# Nanobody recognition of a DUF2924 domain protein

The target is a DUF2924 domain-containing protein from Acetobacteraceae.

Target sequence: MGSMRKTPAGLRADASPPPSRLLRRRVARLARAVRERRALELLYGGAWRVVHPHAIGRMGTGRIGLLTWQTAGLARGPGDPGEGWRMFDVARIGATRALRAHFAPRPRGGPAWTAGIGAPVAEVPSRDEALSAAPAEA

Starting nanobody, numbered sequentially along the chain: DVQLVESGGGVVQPGGSLRLSCVASGYTDGIFETGWYRQAPGKEREKVAHIAVDGFTKYADSAKGRFTISRDESKNTVYLQMNSLRPEDTAAYYCRAFDLWRNREYWGQGTLVTVSS

Computed backbone of the complex, before any changes:
């Protein structure tokens, strides 16, 4: 019988507790936003951000991550415009709000993509793949 | 652990239809994506259809327009509706599930589909 932890923020054993209902719903919503190329507002670290979610999946740490291009929100320091690639720990996101706007995927690059999501559960489709697999633009 | 059991295979004439079922049991409360794969004799296993954690579906070119994957979460069951079957669809069909939460992959034992005159 392997050890069991009550919270997903800690270590997980083979018989670890199931994800909370909230976390399951959030993962599904974020995966949809990724596939639909839908812009989001998300609350993280006490600050709201506007992001373009590009991928969601398991990070090397074992936690679920959301790789985004942040278009607005908290800058990392003086001179930083606050725009760029950001990896968010999905369990630590306070709230999310889907926006009506859609985005064009940005090219891969930078440390966030290098640190990466190994096998993403969802990743932005190519233009051709999106047209063949999803409904036409609304 | 999760156990996957496929059913619904059989022998059918070209142009016919079959519905495959994949029933999951055990620790089914993770965050799952599920797919159907097939392997014809002497060939490599290939993905046929996929349903993601958010319900998004994707199909191999050979299956588009003819096959439909669907999920009934209340029954822990994933289906593959196969219409307009062709002799080249003859294969063993396998259900695969991946639990993102536990980082575990599961396979069923397969169900045989034979399409012949």
């Amino acid at each position: 019988m392997g050890s069991m932890r009550k919270t997903p923020a800690g270590l997980r054993a083979d018989a670890s507790p199931p994800p909370s209902r909230l976390l399951r719903r959030r993962v599904a919503r974020l995966a949809r936003a990724v596939r639909e190329r839908r812009a989001l507002e998300l609350l993280y670290g006490g600050a709201w951000r506007v992001v373009h979610p590009h991928a969601i999946g398991r990070m090397g740490t074992g936690r679920i991550g959301l790789l985004t291009w942040q278009t607005a929100g908290l800058a990392r320091g003086p001179g930083d415009p606050g725009e760029g690639w950001r990896m968010f720990d999905v369990a630590r996101i306070g709230a999310t709000r889907a926006l009506r706007a859609h985005f064009a995927p940005r090219p891969r690059g930078g440390p966030a993509w290098t640190a990466g999501i190994g096998a993403p559960v969802a990743e932005v489709p190519s233009r051709d793949e999106a047209l063949s697999a999803a409904p036409a633009e609304a | 652990d999760v156990q996957l059991v496929e059913s619904g295979g059989g022998v059918v004439q070209p142009g016919g239809s079959l519905r495959l079922s994949c029933v999951a049991s055990g620790y089914t409360d993770g965050i799952f994506e599920t797919g159907w794969y097939r392997q014809a004799p002497g060939k490599e296993r290939e993905k046929v259809a996929h349903i993601a954690v958010d319900g998004f579906t994707k199909y191999a070119d050979s299956a588009k327009g003819r096959f439909t994957i669907s999920r009934d979460e209340s029954k822990n069951t994933v289906y593959l509706q196969m219409n307009s079957l062709r002799p080249e669809d003859t294969a063993a069909y396998y259900c695969r599930a991946f639990d993102l939460w536990r980082n575990r992959e599961y396979w069923g034992q397969g169900t045989l589909v034979t399409v012949s005159s």

All structures and binding outcomes here come from computation, not measurement.

## 1. W101F

The nanobody mutation W101F was predicted to destabilize the complex severely, so the starting design remained the baseline. In CDR3, W101 had rested against target P18, P19 and L23, hydrogen-bonded to the backbone of P17, and bonded to R58 through its own backbone. The mutant could not be docked reliably. Phenylalanine is aromatic, but its smaller ring and lack of an indole NH probably made it a poor substitute.

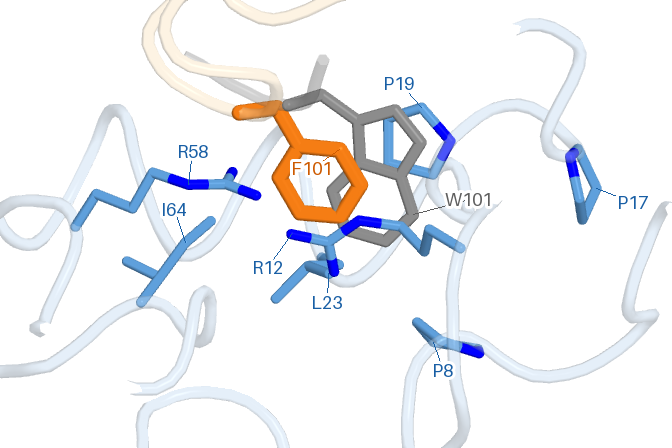
W101F is overlaid on the baseline pose near P17, P19 and L23, with the old side chain gray, the new one orange and target residues blue. Only one of the repeated predictions is pictured each time, with dashes for its possible hydrogen bonds; the text follows the consensus of the predictions, so the two can differ.

## 2. F56T + N103Y

A large predicted destabilization followed F56T + N103Y, and the pair was dropped. F56 in CDR2 had lain against target R35, and N103 in CDR3 against target R58. The mutant's placement was uncertain. Threonine removes a flat surface suited to arginine, while tyrosine adds bulk, and either could have been responsible.

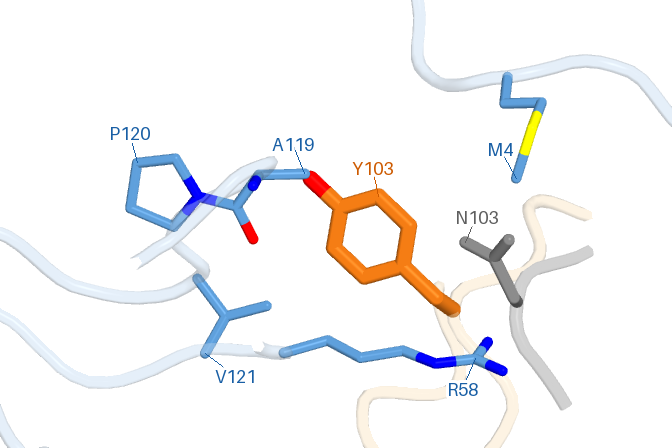
N103Y is shown with target R58, A119, P120 and V121.

## 3. E33I + W101M

E33I + W101M was predicted to destabilize the complex and was not kept. E33 in CDR1 had only grazed target V121, whereas W101 had been deeply engaged. No dependable pose emerged. Methionine, like phenylalanine, cannot reproduce the indole's shape or hydrogen bond, although E33I may also have contributed.

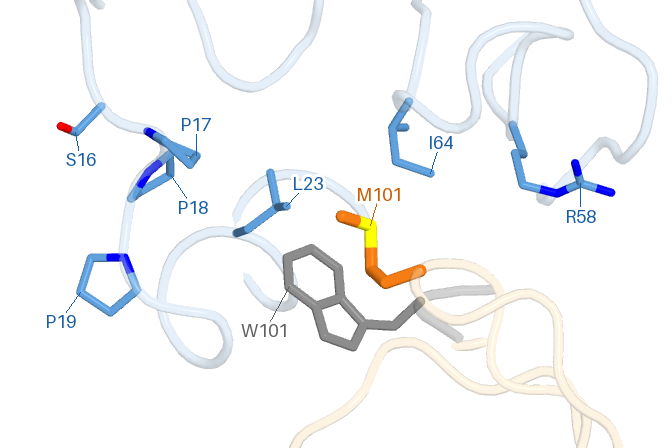
W101M is shown among target P17, P18, P19 and L23.

## 4. D54N + L100R

With D54N + L100R, predicted stability fell sharply, and the baseline stood. D54 in CDR2 had sat against target helix residues A28, A31 and R32, hydrogen-bonding with R32 and forming a salt bridge with R35. L100 in CDR3 had nestled against target G57, R58, I64 and V121. The mutant had no trustworthy pose, plausibly because it both neutralized the salt bridge partner and put a positive charge into a largely nonpolar site beside R58.

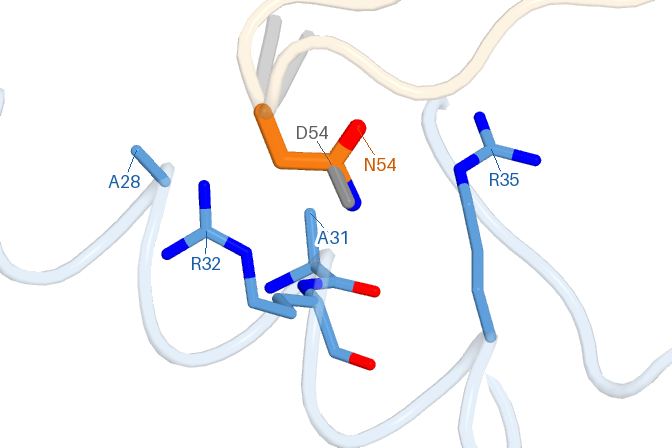
D54N is overlaid on the baseline pose beside target A28, A31, R32 and R35.

## 5. I31V + D54F

I31V + D54F was also predicted to destabilize the complex greatly and was set aside. I31 in CDR1 had touched target P19, R24 and V27. Valine shortens that reach, while phenylalanine at 54 offers a bulky ring where a small anion had met arginines. With no reliable model of the bound mutant, the two effects could not be separated.

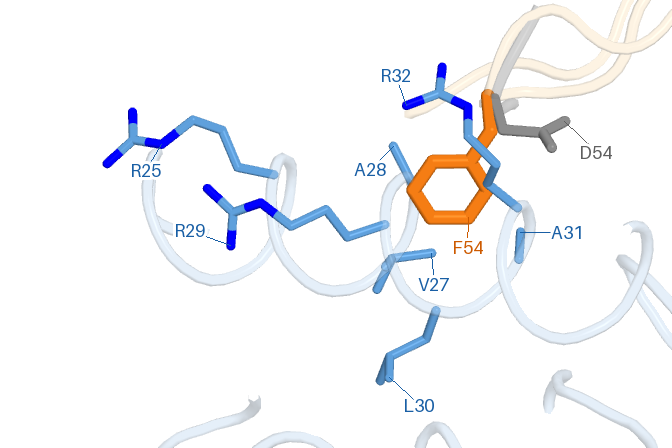
D54F is overlaid on the baseline pose near target A28, A31 and R32.

## 6. A52D + D54Q

The complex was predicted to be far less stable with A52D + D54Q, which was discarded. A52 in CDR2 had made only glancing contact with target R35. The mutant preserved the loop's net charge yet could not be placed with confidence. The carboxylate's exact position may matter, or aspartate may fit poorly at 52.

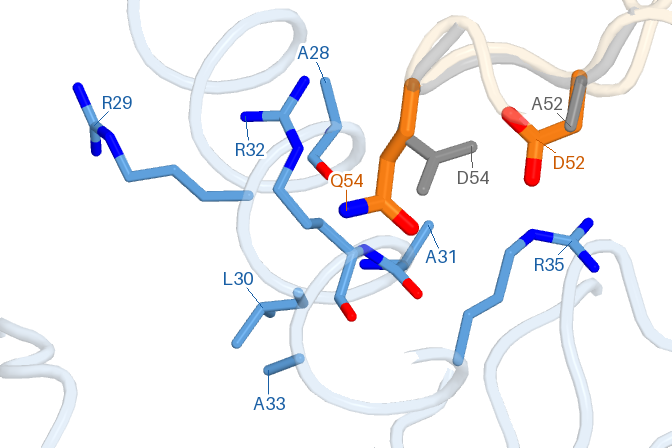
D54Q + A52D is overlaid on the baseline pose near target A31, R32 and R35.

## 7. D54Y + W101I

D54Y + W101I brought a severe predicted destabilization and was rejected. The mutant, whose binding mode was unresolved, lacked both the carboxylate that paired with target R35 and the indole that lay against target P18, P19 and L23. Either loss might have sufficed.

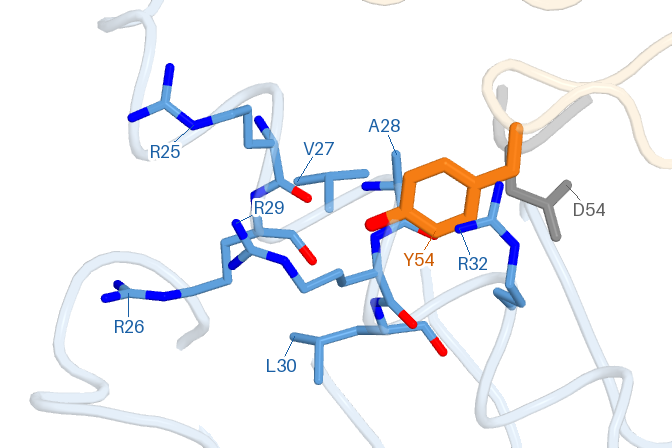
D54Y is overlaid on the baseline pose near target A28, R29 and R32.

## 8. R102Y

R102Y was predicted to stabilize the complex and became the new baseline. R102 in CDR3 had hydrogen-bonded to the backbone of target S16. Tyrosine kept such a bond and added contacts with target P8 and L11, nonpolar partners suited to its ring.

The pose also shifted. Binder Y27 reached target P8 and P18, binder D29 exchanged its P18 contact for a salt bridge with target R24, and binder R104 lost its salt bridge with target D14. The benefit may therefore have extended beyond the ring itself.

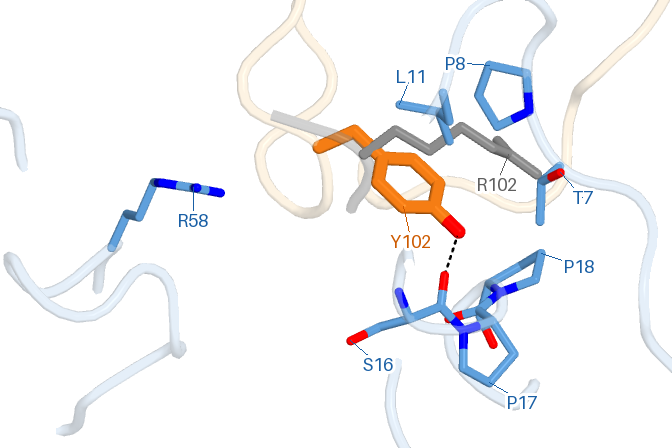
R102Y is shown with target P8, L11 and S16.

## 9. E105H

E105H left predicted stability essentially unchanged and was not adopted. Neither glutamate nor histidine at this CDR3 position made lasting contact with the target, which probably explains why removing the charge mattered so little.

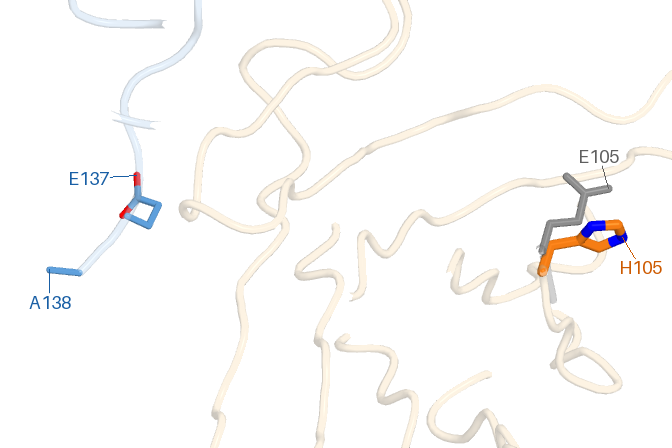
E105H is shown with target E137 and A138.

## 10. K58N

K58N was predicted to destabilize the complex strongly, leaving the R102Y baseline in place. Binder K58, in CDR2, had formed a salt bridge with target E129 in the starting design, but had no persistent partner in this baseline. The mutant could not be positioned reliably, a result the baseline's contacts did not explain.

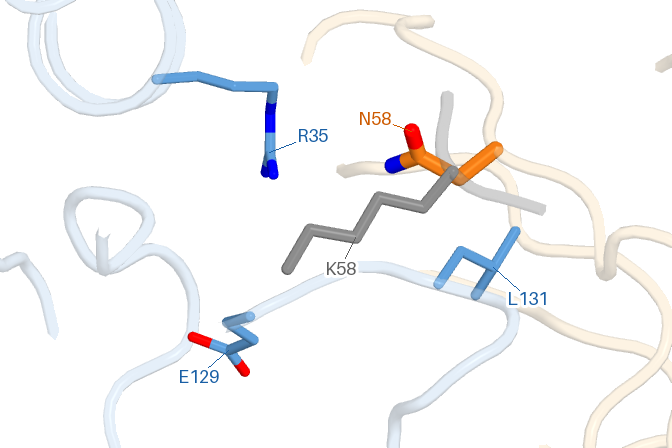
K58N is shown with target R35, E129 and L131.

## 11. G30V + V53S

A steep drop in predicted stability ruled out G30V + V53S. G30 in CDR1 had brushed target P19 and R24, and V53 in CDR2 had leaned on target V121. No convincing pose was found. Valine may have restricted a loop that needed glycine's flexibility, or polar serine may have given up useful hydrophobic contact.

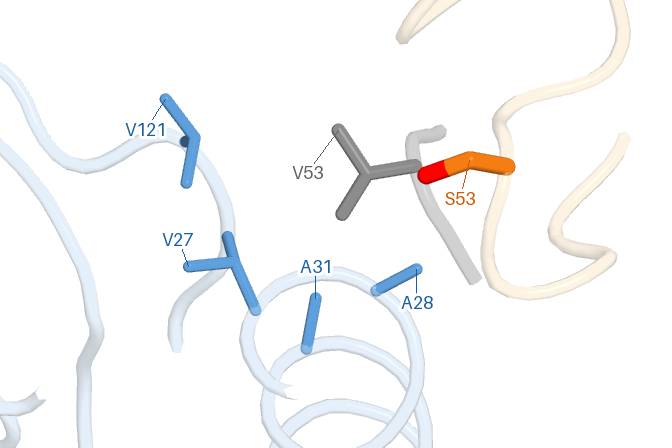
V53S is shown with target V27, A28, A31 and V121.

## 12. T34I + V53I

T34I + V53I was predicted to stabilize the complex, and both mutations joined R102Y in the baseline. Position 34 in CDR1 had no sustained target contact before or after. Position 53 moved from target V121 to R24 and A28 on the helix, where a longer nonpolar chain may have fitted well, although an indirect effect of I34 remained possible.

In the shifted pose, binder I31 reached target I64, L100 reached target A119, and the W101 backbone hydrogen-bonded to target R12. Binder Y27 and Y102 both left target P8, and Y102 also left L11.

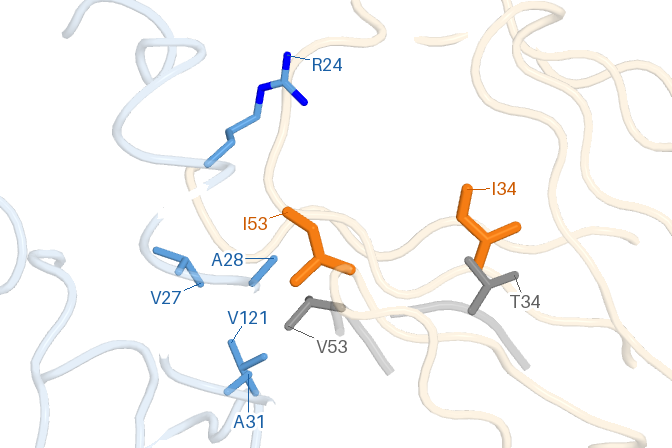
V53I + T34I is shown with target R24, V27, A28 and V121.

## 13. Y27R + R104V

For Y27R + R104V, the prediction was a much less stable complex, and the baseline was retained. Y27 in CDR1 had lain against target P18, while R104 in CDR3 had by now regained its salt bridge with target D14. The mutant's pose was indeterminate. Losing the ring–proline contact, losing the ion pair or adding a cation near an arginine-rich target could each have contributed.

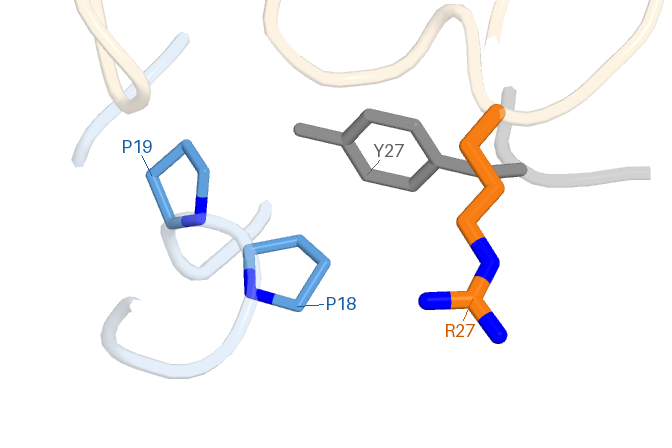
Y27R is shown beside target P18 and P19.

## 14. F32V + Y102R

F32V + Y102R was predicted to stabilize the complex and replaced the baseline. F32 in CDR1 had lacked a regular partner, and valine only skimmed target V121. Y102 had contacted target R12 and hydrogen-bonded to the S16 backbone, whereas the restored arginine lightly touched target D14 and P18.

Elsewhere, W101 gained contact with target V27, and binder I31 traded target P19, V27 and I64 for a hydrogen bond from its backbone to R24. These changes did not clearly explain the gain. Tyrosine's earlier advantage may have depended on the previous pose, or F32V may have outweighed its loss.

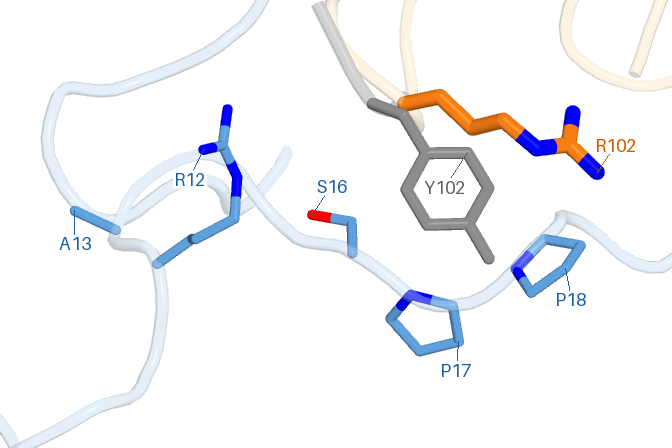
Y102R is shown with target R12, S16 and P18.

## 15. I31K

I31K was predicted to destabilize the complex heavily and was not carried forward. I31 now engaged target R24 through its backbone, a bond lysine could in principle keep, yet the mutant had no credible pose. Repulsion from R24 or altered CDR1 geometry may have been the cause.

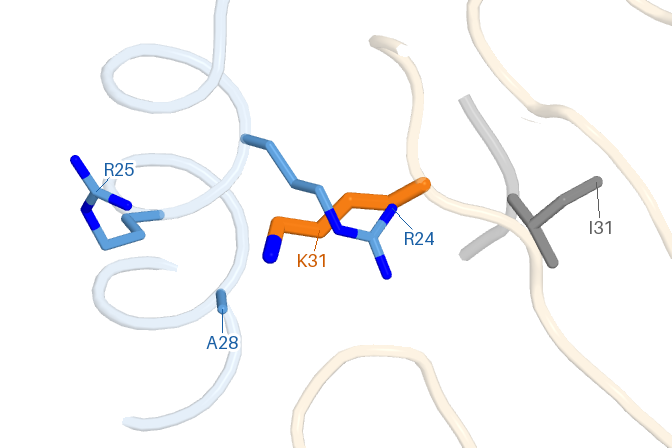
I31K is overlaid on the baseline pose near target R24, R25 and A28.

## What the predictions favor

The best design was mutant 14, which differed from the start by F32V + T34I + V53I. Its interface was modelled with confidence, and its complex was predicted to be far more stable than the original.

Final nanobody: DVQLVESGGGVVQPGGSLRLSCVASGYTDGIVEIGWYRQAPGKEREKVAHIAIDGFTKYADSAKGRFTISRDESKNTVYLQMNSLRPEDTAAYYCRAFDLWRNREYWGQGTLVTVSS

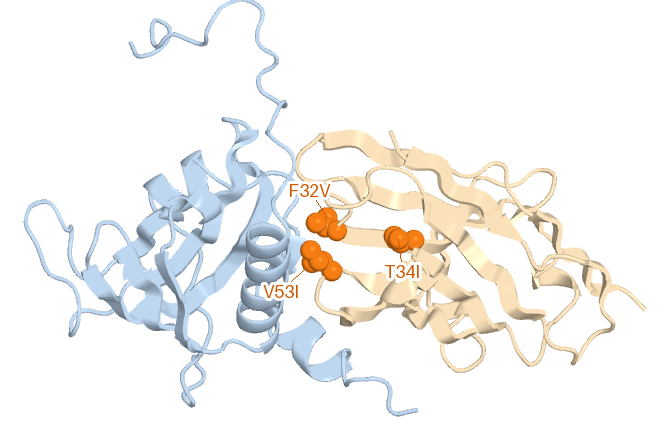
The final complex is shown with the target pale blue, the binder pale orange and side chains that differ from the start as orange spheres.

Against the target's arginine-rich helix, the predictions favor binder D54 paired with R35, aromatic F56 beside that arginine, and nonpolar I53 against R24 and A28. Binder D29 and I31 add backbone hydrogen bonds to R24. In CDR3, they favor tryptophan at 101, spanning target S16, P19, L23, V27 and I64, and leucine at 100 against I64 and V121, both bonded to target R58 through their backbones. Binder N103 rests on that arginine, and R104 pairs with target D14 despite lying near R12. Apart from W101 and I31, these positions were changed only in pairs or not at all, so their preferences are less certain.

Binder position 102 accepted tyrosine or arginine depending on context, and 105 tolerated histidine. The predictions argue against shrinking W101, removing the charge of D54, replacing binder K58 with asparagine, or introducing positive charge near the target's arginines, most clearly at binder position 31.